# Fitting a nanobody to ribosomal protein mL49

How can a binder grip a surface where greasy and charged side chains lie side by side? This site on the large ribosomal subunit protein mL49, from Cypriniformes, posed that problem. Its helices mixed phenylalanine, leucine and tryptophan with acids and lysines, beside a proline-rich loop. Burying nonpolar surface releases water favorably, but burying a charge without a partner is costly.

The target sequence, possibly one domain of the protein: MNYIVTPPSLPYMIRRSRMHNVPVYSDIKHGNQHSTLLRKVEGDIWALNKDVKEFLLGLLGKEPPTQVNEVTGTIRIKGQFDKELKDWLLKKGF

The starting nanobody: DVQLVESGGGSVQAGGSLRLSCAASGRTFFIITAAWFRQAPGKEREFVVAIRWVSRKTSYADSVKGRFTISVDNAKDTVYLQMNSLKPEDTAVYYCAAKVIDVYTHAKKEYWGLGTQVTVSS

All structures were computed, and each change in binding reflects how a model rated the predicted interface, with nothing measured. Numbering runs sequentially along each chain, without an antibody scheme. Every edit was made in the binder, and each mutant was compared with its parent, the best design up to that point.

## 1. V54W

Binder Val54, in CDR2, rested against target Glu84. With tryptophan there, predicted affinity rose, and the mutant became the parent. Trp54 reached target Lys83, Glu84 and Asp87, although binder Arg52 lost its hydrogen bond to the target Leu59 backbone. The broad ring probably helped by covering the nonpolar stems of these charged side chains.

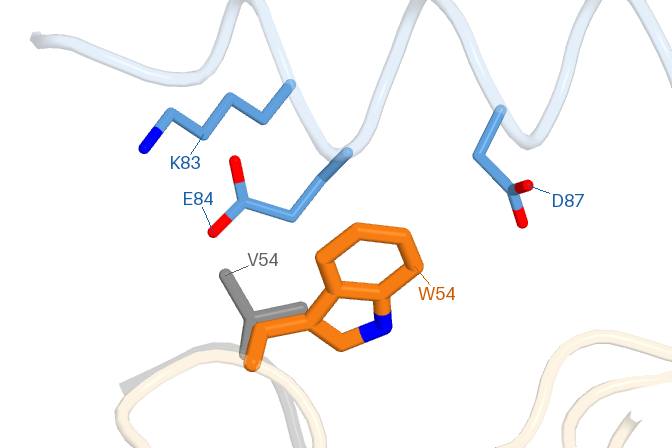
V54W beside target Lys83, Glu84 and Asp87, with the old side chain gray, the new one orange and target residues blue. Throughout, dashed lines are the polar contacts of just the one model drawn; only those that persist from model to model count as bonds in the text.

## 2. Y104T

In CDR3, Tyr104 lay against target Pro7, Pro8, Leu10 and Lys92 and hydrogen-bonded to the Lys92 backbone. Threonine made the modelled interaction much weaker. It only grazed Lys92, apparently too short to reach the loop, where prolines offered good partners for an aromatic ring.

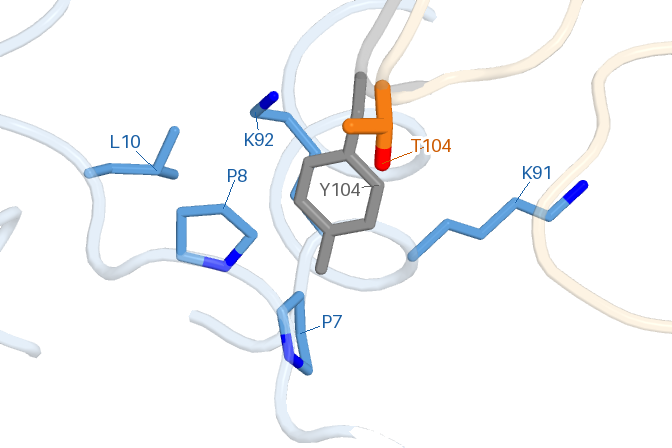
Y104T with target Pro7, Pro8, Leu10 and Lys92.

## 3. I31E

Ile31, in CDR1, had no consistent contact with the target. The glutamate mutant was far less likely to bind, by the model, and could not be placed reliably. Contacts did not explain this; the charge may have disturbed the binder's loop or been repelled by nearby target acids.

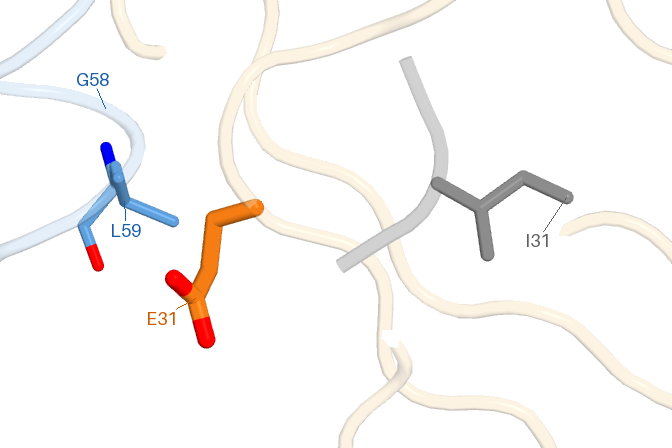
I31E overlaid on the parent's pose, near target Gly58 and Leu59.

## 4. I101Y

Ile101, in CDR3, nestled against target Phe55, Gly58 and Leu59. Predicted affinity fell sharply with tyrosine, and no dependable complex emerged. Glycine lets a partner come close to a helix, so a long, rigid ring may have lacked room.

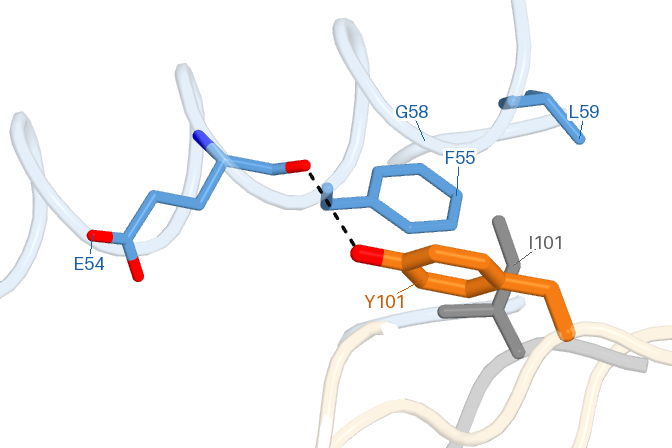
I101Y with target Phe55, Gly58 and Leu59.

## 5. W54R and H106N

Trp54 covered target Lys83, Glu84 and Asp87, while CDR3's His106 touched target Asp51, Glu54 and Phe55 and hydrogen-bonded to Glu54. Predicted affinity was lower for this mutant.

Arg54 formed a salt bridge with target Glu84, bonded to the Gln80 backbone and touched Leu59 and Phe81. Asn106 stayed against target Glu54 and Phe55 but bonded to the Asp51 backbone instead. Binder Phe30 lost contact with target Trp88, Val103 lost its backbone bond to that residue, and binder Asp77 lost a salt bridge to target Lys91. The new polar bonds apparently could not repay these losses, though neither edit could be blamed alone.

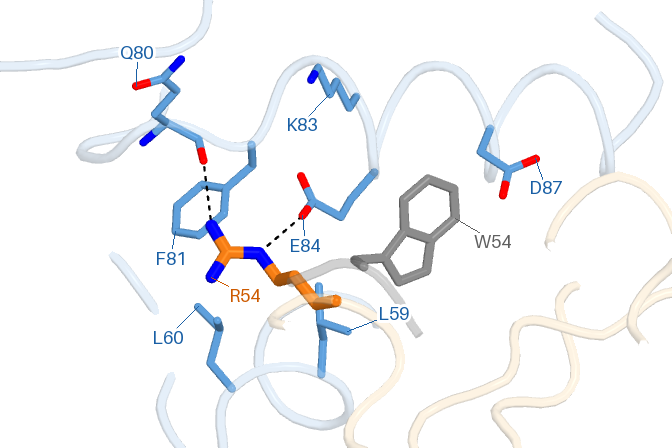
W54R with target Leu59, Gln80, Phe81 and Glu84.

## 6. F30L and V103L

Phe30, in CDR1, contacted target Phe55, Glu84, Asp87 and Trp88. Val103, in CDR3, touched target Trp88, Lys91 and Lys92, with backbone hydrogen bonds to Trp88 and Lys92. The modelled interaction became far weaker, leaving the binder's position uncertain. A longer side chain at 103 might have pushed those backbones apart, but the pair did not separate the causes.

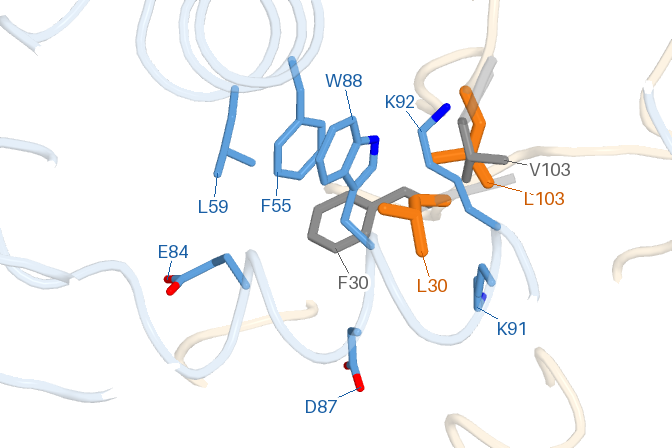
F30L and V103L with target Phe55, Trp88, Lys91 and Lys92.

## 7. I101V and H106E

Ile101 met target Phe55, Gly58 and Leu59, and His106 lay along target Asp51, Glu54 and Phe55. Together the edits brought a steep fall in predicted affinity, with no trustworthy arrangement of the chains. Glutamate would have faced two target acids, and valine would have filled less space; either could have hurt.

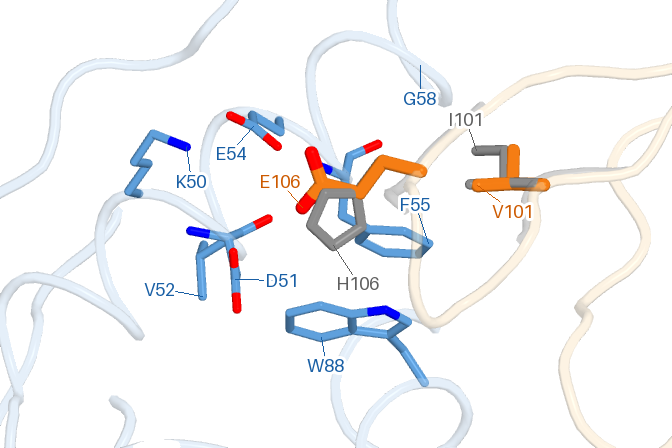
H106E and I101V superimposed on the parent's pose, with target Asp51, Glu54, Phe55 and Gly58.

## 8. F29M and F30G

Phe29 hydrogen-bonded through its backbone to target Lys91, while Phe30 sat against target Phe55, Glu84, Asp87 and Trp88. By the model, binding became much less likely, and the docking was unresolved. Glycine plausibly left a hole and loosened CDR1, although methionine's share was unknown.

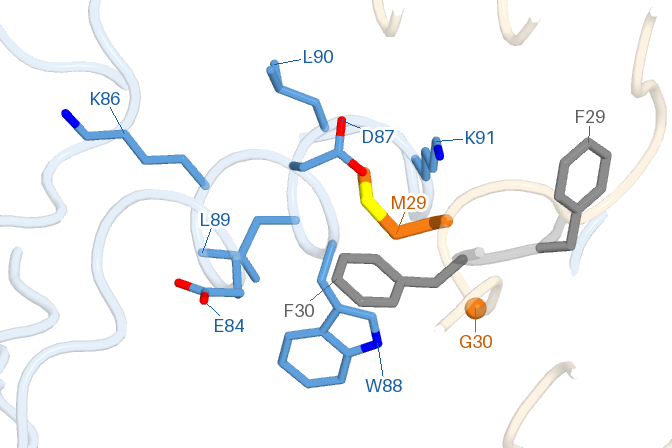
F30G and F29M laid onto the parent's pose, near target Glu84, Asp87, Trp88 and Lys91.

## 9. F30H

Here Phe30, with its contacts to target Phe55, Glu84, Asp87 and Trp88, was changed alone. Predicted affinity fell. His30 touched target Phe55, Asp87, Trp88 and Lys91, and hydrogen-bonded to Asp87 and the Trp88 backbone. Those bonds may not have covered the cost of stripping water from a polar ring.

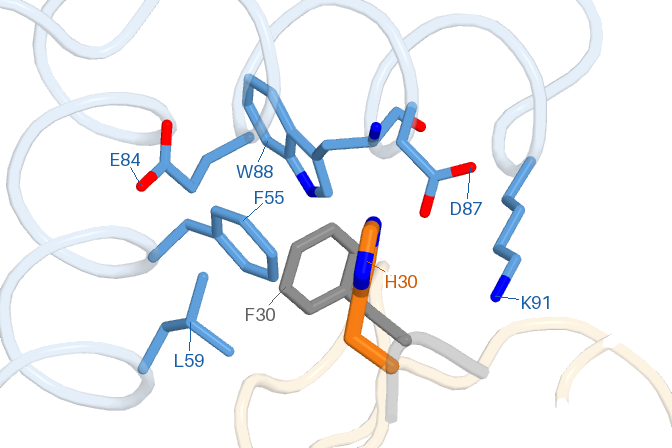
F30H among target Phe55, Asp87, Trp88 and Lys91.

## 10. R27Y and F30Y

Arg27, in CDR1, touched target Val5, and Phe30 occupied its niche beside target Phe55 and Trp88. The modelled interaction got weaker. Tyr27 made no lasting contact, and Tyr30 kept target Phe55, Glu84 and Asp87 but lost Trp88. Binder Trp54 also left target Asp87, and His106 left Phe55. The hydroxyl at 30 may have shifted the packing, though the lost Val5 contact could also have mattered.

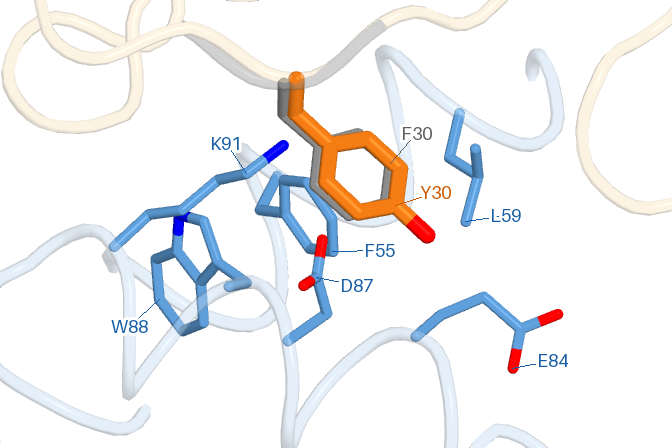
F30Y with target Phe55, Glu84, Asp87 and Trp88.

## 11. T28D

Thr28, in CDR1, had no regular partner on the target. Aspartate left predicted affinity essentially unchanged, and the parent was kept. Asp28 only brushed target Lys91, probably too loosely for the opposite charges to help.

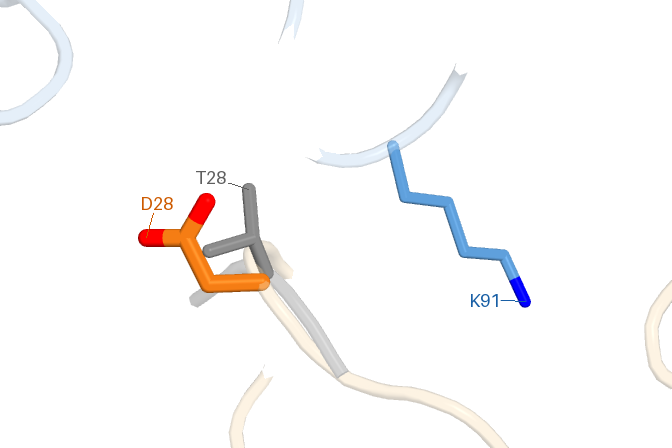
T28D near target Lys91.

## 12. F29L and F30L

Phe29 supplied a backbone bond to target Lys91, and Phe30 contacted target Phe55, Glu84, Asp87 and Trp88. Predicted affinity was higher with the two leucines, and both were carried forward.

Leu29 kept the bond, while Leu30 touched target Phe55, Asp87, Trp88 and Lys91. Binder Trp54 gained contact with target Leu59 and a hydrogen bond to Asp87, though His106 lost its bond to target Glu54. Smaller nonpolar side chains perhaps let the loops settle better, but the credit belonged to the pair. Since Leu30 was accepted here, V103L became the likelier culprit in mutant 6.

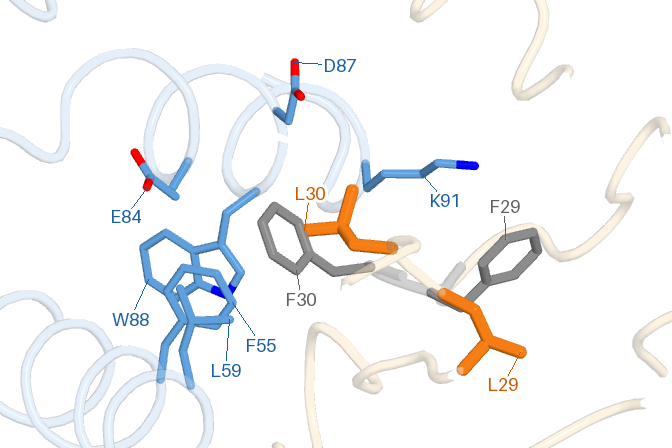
F30L and F29L with target Phe55, Asp87, Trp88 and Lys91.

## 13. G26R and K108E

The backbone of Gly26, in CDR1, bonded to target Lys91, and Lys108, in CDR3, bonded to the target Gly58 backbone. Predicted affinity dropped steeply, and the model found no convincing placement. Glutamate could not have donated lysine's hydrogen bond and would have brought negative charge toward an acid-bearing helix. Arginine at 26 might also have contributed.

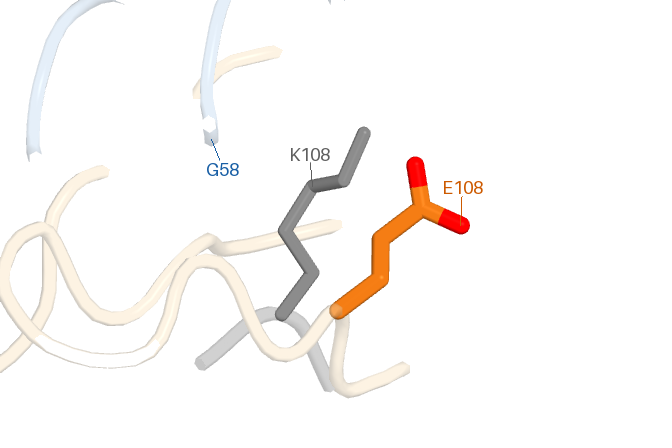
K108E overlaid on the parent's pose, beside target Gly58.

## 14. W54V and H106G

Trp54 now spanned target Leu59, Lys83, Glu84 and Asp87, and His106 touched target Asp51, Glu54 and Phe55. Shrinking both made the modelled interaction much weaker, with no well-defined complex. Valine had already proved inferior at 54, and removing the histidine ring probably compounded the loss.

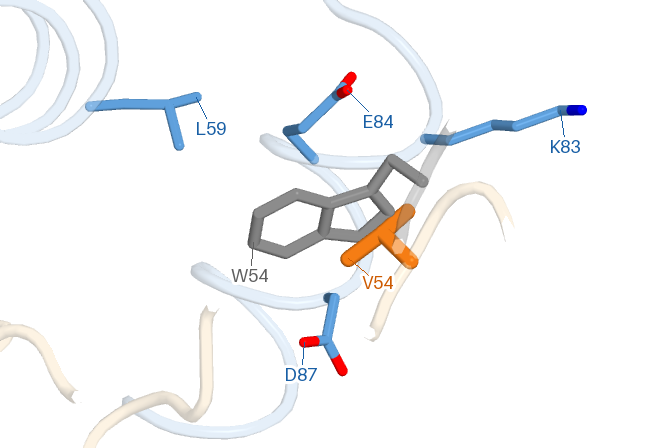
W54V with target Leu59, Lys83, Glu84 and Asp87.

## 15. R27G and Y104R

Arg27 touched target Val5, while Tyr104 met target Pro8 and Lys92 and bonded to the Lys92 backbone. This mutant was far less likely to bind, by the model, and its orientation was uncertain. Arginine would have replaced a ring with positive charge beside target lysines, while glycine would have given up the Val5 contact. Their effects could not be separated.

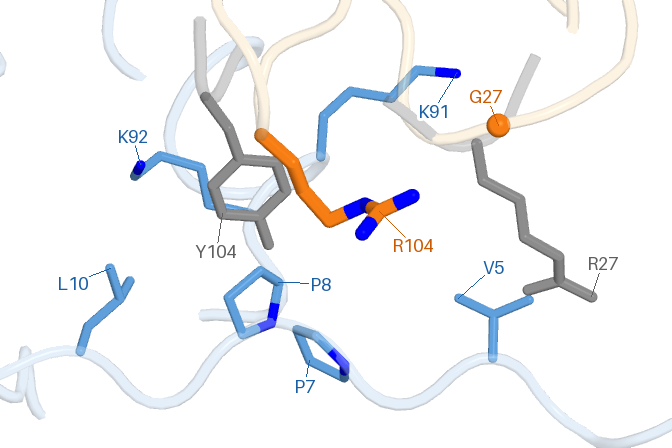
Y104R and R27G laid onto the parent's pose, with target Val5, Pro8, Lys91 and Lys92.

## 16. L29M and V103Y

Leu29 bonded through its backbone to target Lys91, and Val103 lay against target Trp88, Lys91 and Lys92. Predicted affinity was much lower, and no reliable binding mode appeared. Crowding at 103 would fit both this result and mutant 6, but Met29 had also appeared only in mutants that fared badly.

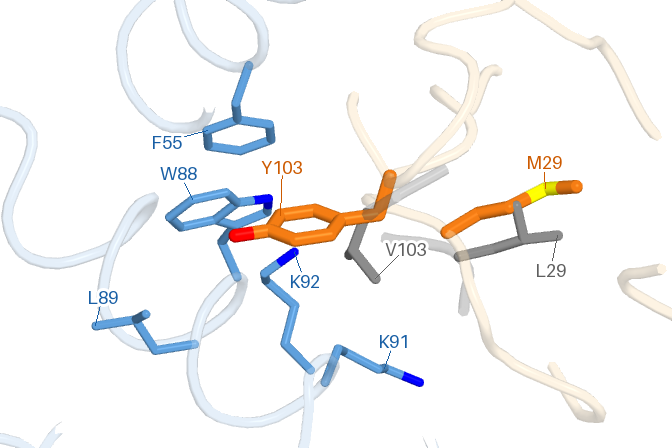
V103Y and L29M superimposed on the parent's pose, near target Trp88, Lys91 and Lys92.

## 17. G26R and Y104F

Gly26 held a backbone bond to target Lys91, and Tyr104 touched target Pro8 and Lys92, bonding to the latter's backbone. The modelled interaction stayed about as strong, so the parent remained. Arg26 had no stable contact, Phe104 met target Leu10 and Lys92, and binder His106 gained a hydrogen bond to target Trp88. Unless the edits offset each other, tyrosine's hydroxyl was dispensable. Tolerance of Arg26 also pointed toward K108E as the problem in mutant 13.

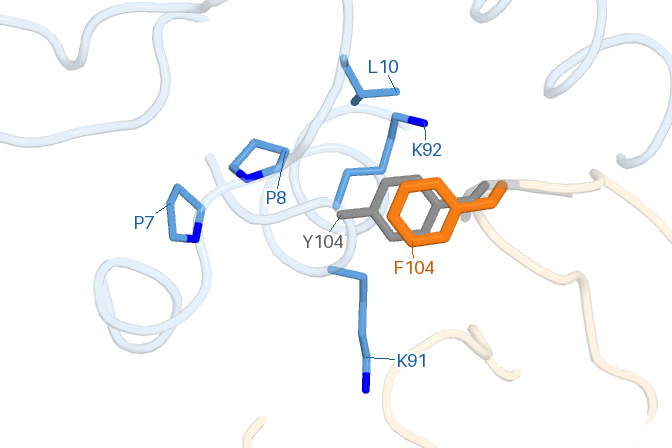
Y104F with target Pro8, Leu10 and Lys92.

## 18. K108R

Lys108 donated a hydrogen bond to the target Gly58 backbone. Predicted affinity fell sharply with arginine. Yet Arg108 kept that bond, and binder His106 regained its bond to target Glu54. The contacts did not explain the loss, but positive charge alone appeared insufficient here.

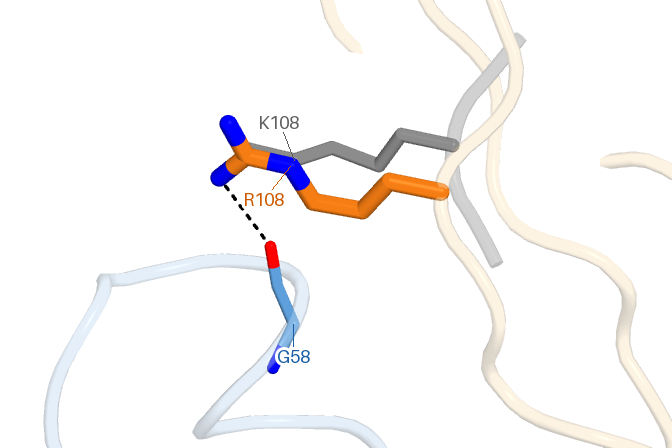
K108R beside target Gly58.

## 19. L30M and Y104F

Leu30 touched target Phe55, Asp87, Trp88 and Lys91, while Tyr104 contacted target Pro8 and Lys92 and bonded to the Lys92 backbone. The modelled interaction got stronger, and both edits were kept.

Met30 added target Leu59 and Glu84 to leucine's contacts, and Phe104 lay against target Pro7, Pro8, Leu10 and Lys92. Binder Trp54 reached target Leu60, Val103 reached Phe55, and His106 bonded to target Glu54, while binder Trp54 and Asn74 lost their hydrogen bonds to target Asp87. Flexible methionine and a hydroxyl-free ring probably improved the nonpolar fit, though neither edit was tested alone.

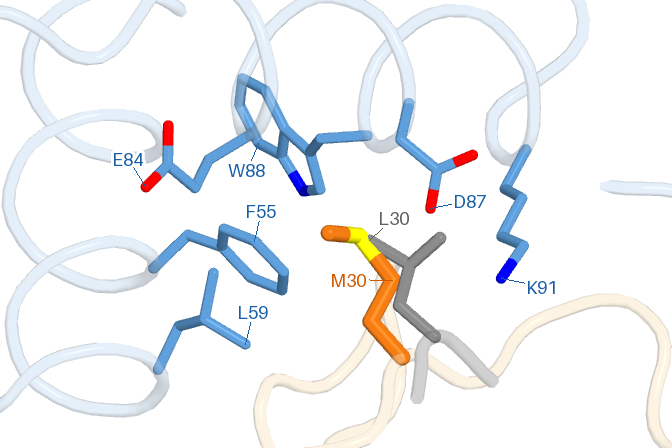
L30M among target Phe55, Leu59, Glu84, Asp87, Trp88 and Lys91.

## What the predictions favor

Mutant 19 was the best design overall, carrying F29L, F30M, V54W and Y104F. Its interface was modelled with confidence, and its predicted affinity was far higher than the starting nanobody's.

The final sequence: DVQLVESGGGSVQAGGSLRLSCAASGRTLMIITAAWFRQAPGKEREFVVAIRWWSRKTSYADSVKGRFTISVDNAKDTVYLQMNSLKPEDTAVYYCAAKVIDVFTHAKKEYWGLGTQVTVSS

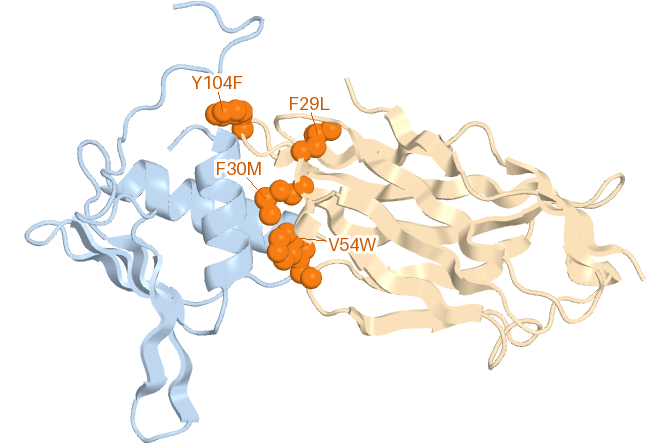
The final complex, with the target pale blue, the binder pale orange and side chains that differ from the start as orange spheres.

The predictions favored close nonpolar packing, even beside charged residues. Binder position 30 suited a flexible hydrophobic side chain against target Phe55, Leu59 and Trp88. Position 54 suited tryptophan across target Lys83, Glu84 and Asp87, and 104 an aromatic ring between the target's proline-rich loop and Lys92.

The best design also retained Ile101 against target Gly58 and Leu59, compact Val103 with its backbone bonds to target Trp88 and Lys92, His106 beside target Glu54, and Lys108 at target Gly58. Leu29 preserved the backbone bond to target Lys91.

Single edits argued against a polar ring at 30, glutamate at 31, tyrosine at 101, a short side chain at 104 and arginine at 108. Paired edits warned, less certainly, against extra bulk at 103 and acids at 106 or 108. In these models, new hydrogen bonds and salt bridges were no substitute for a snug fit.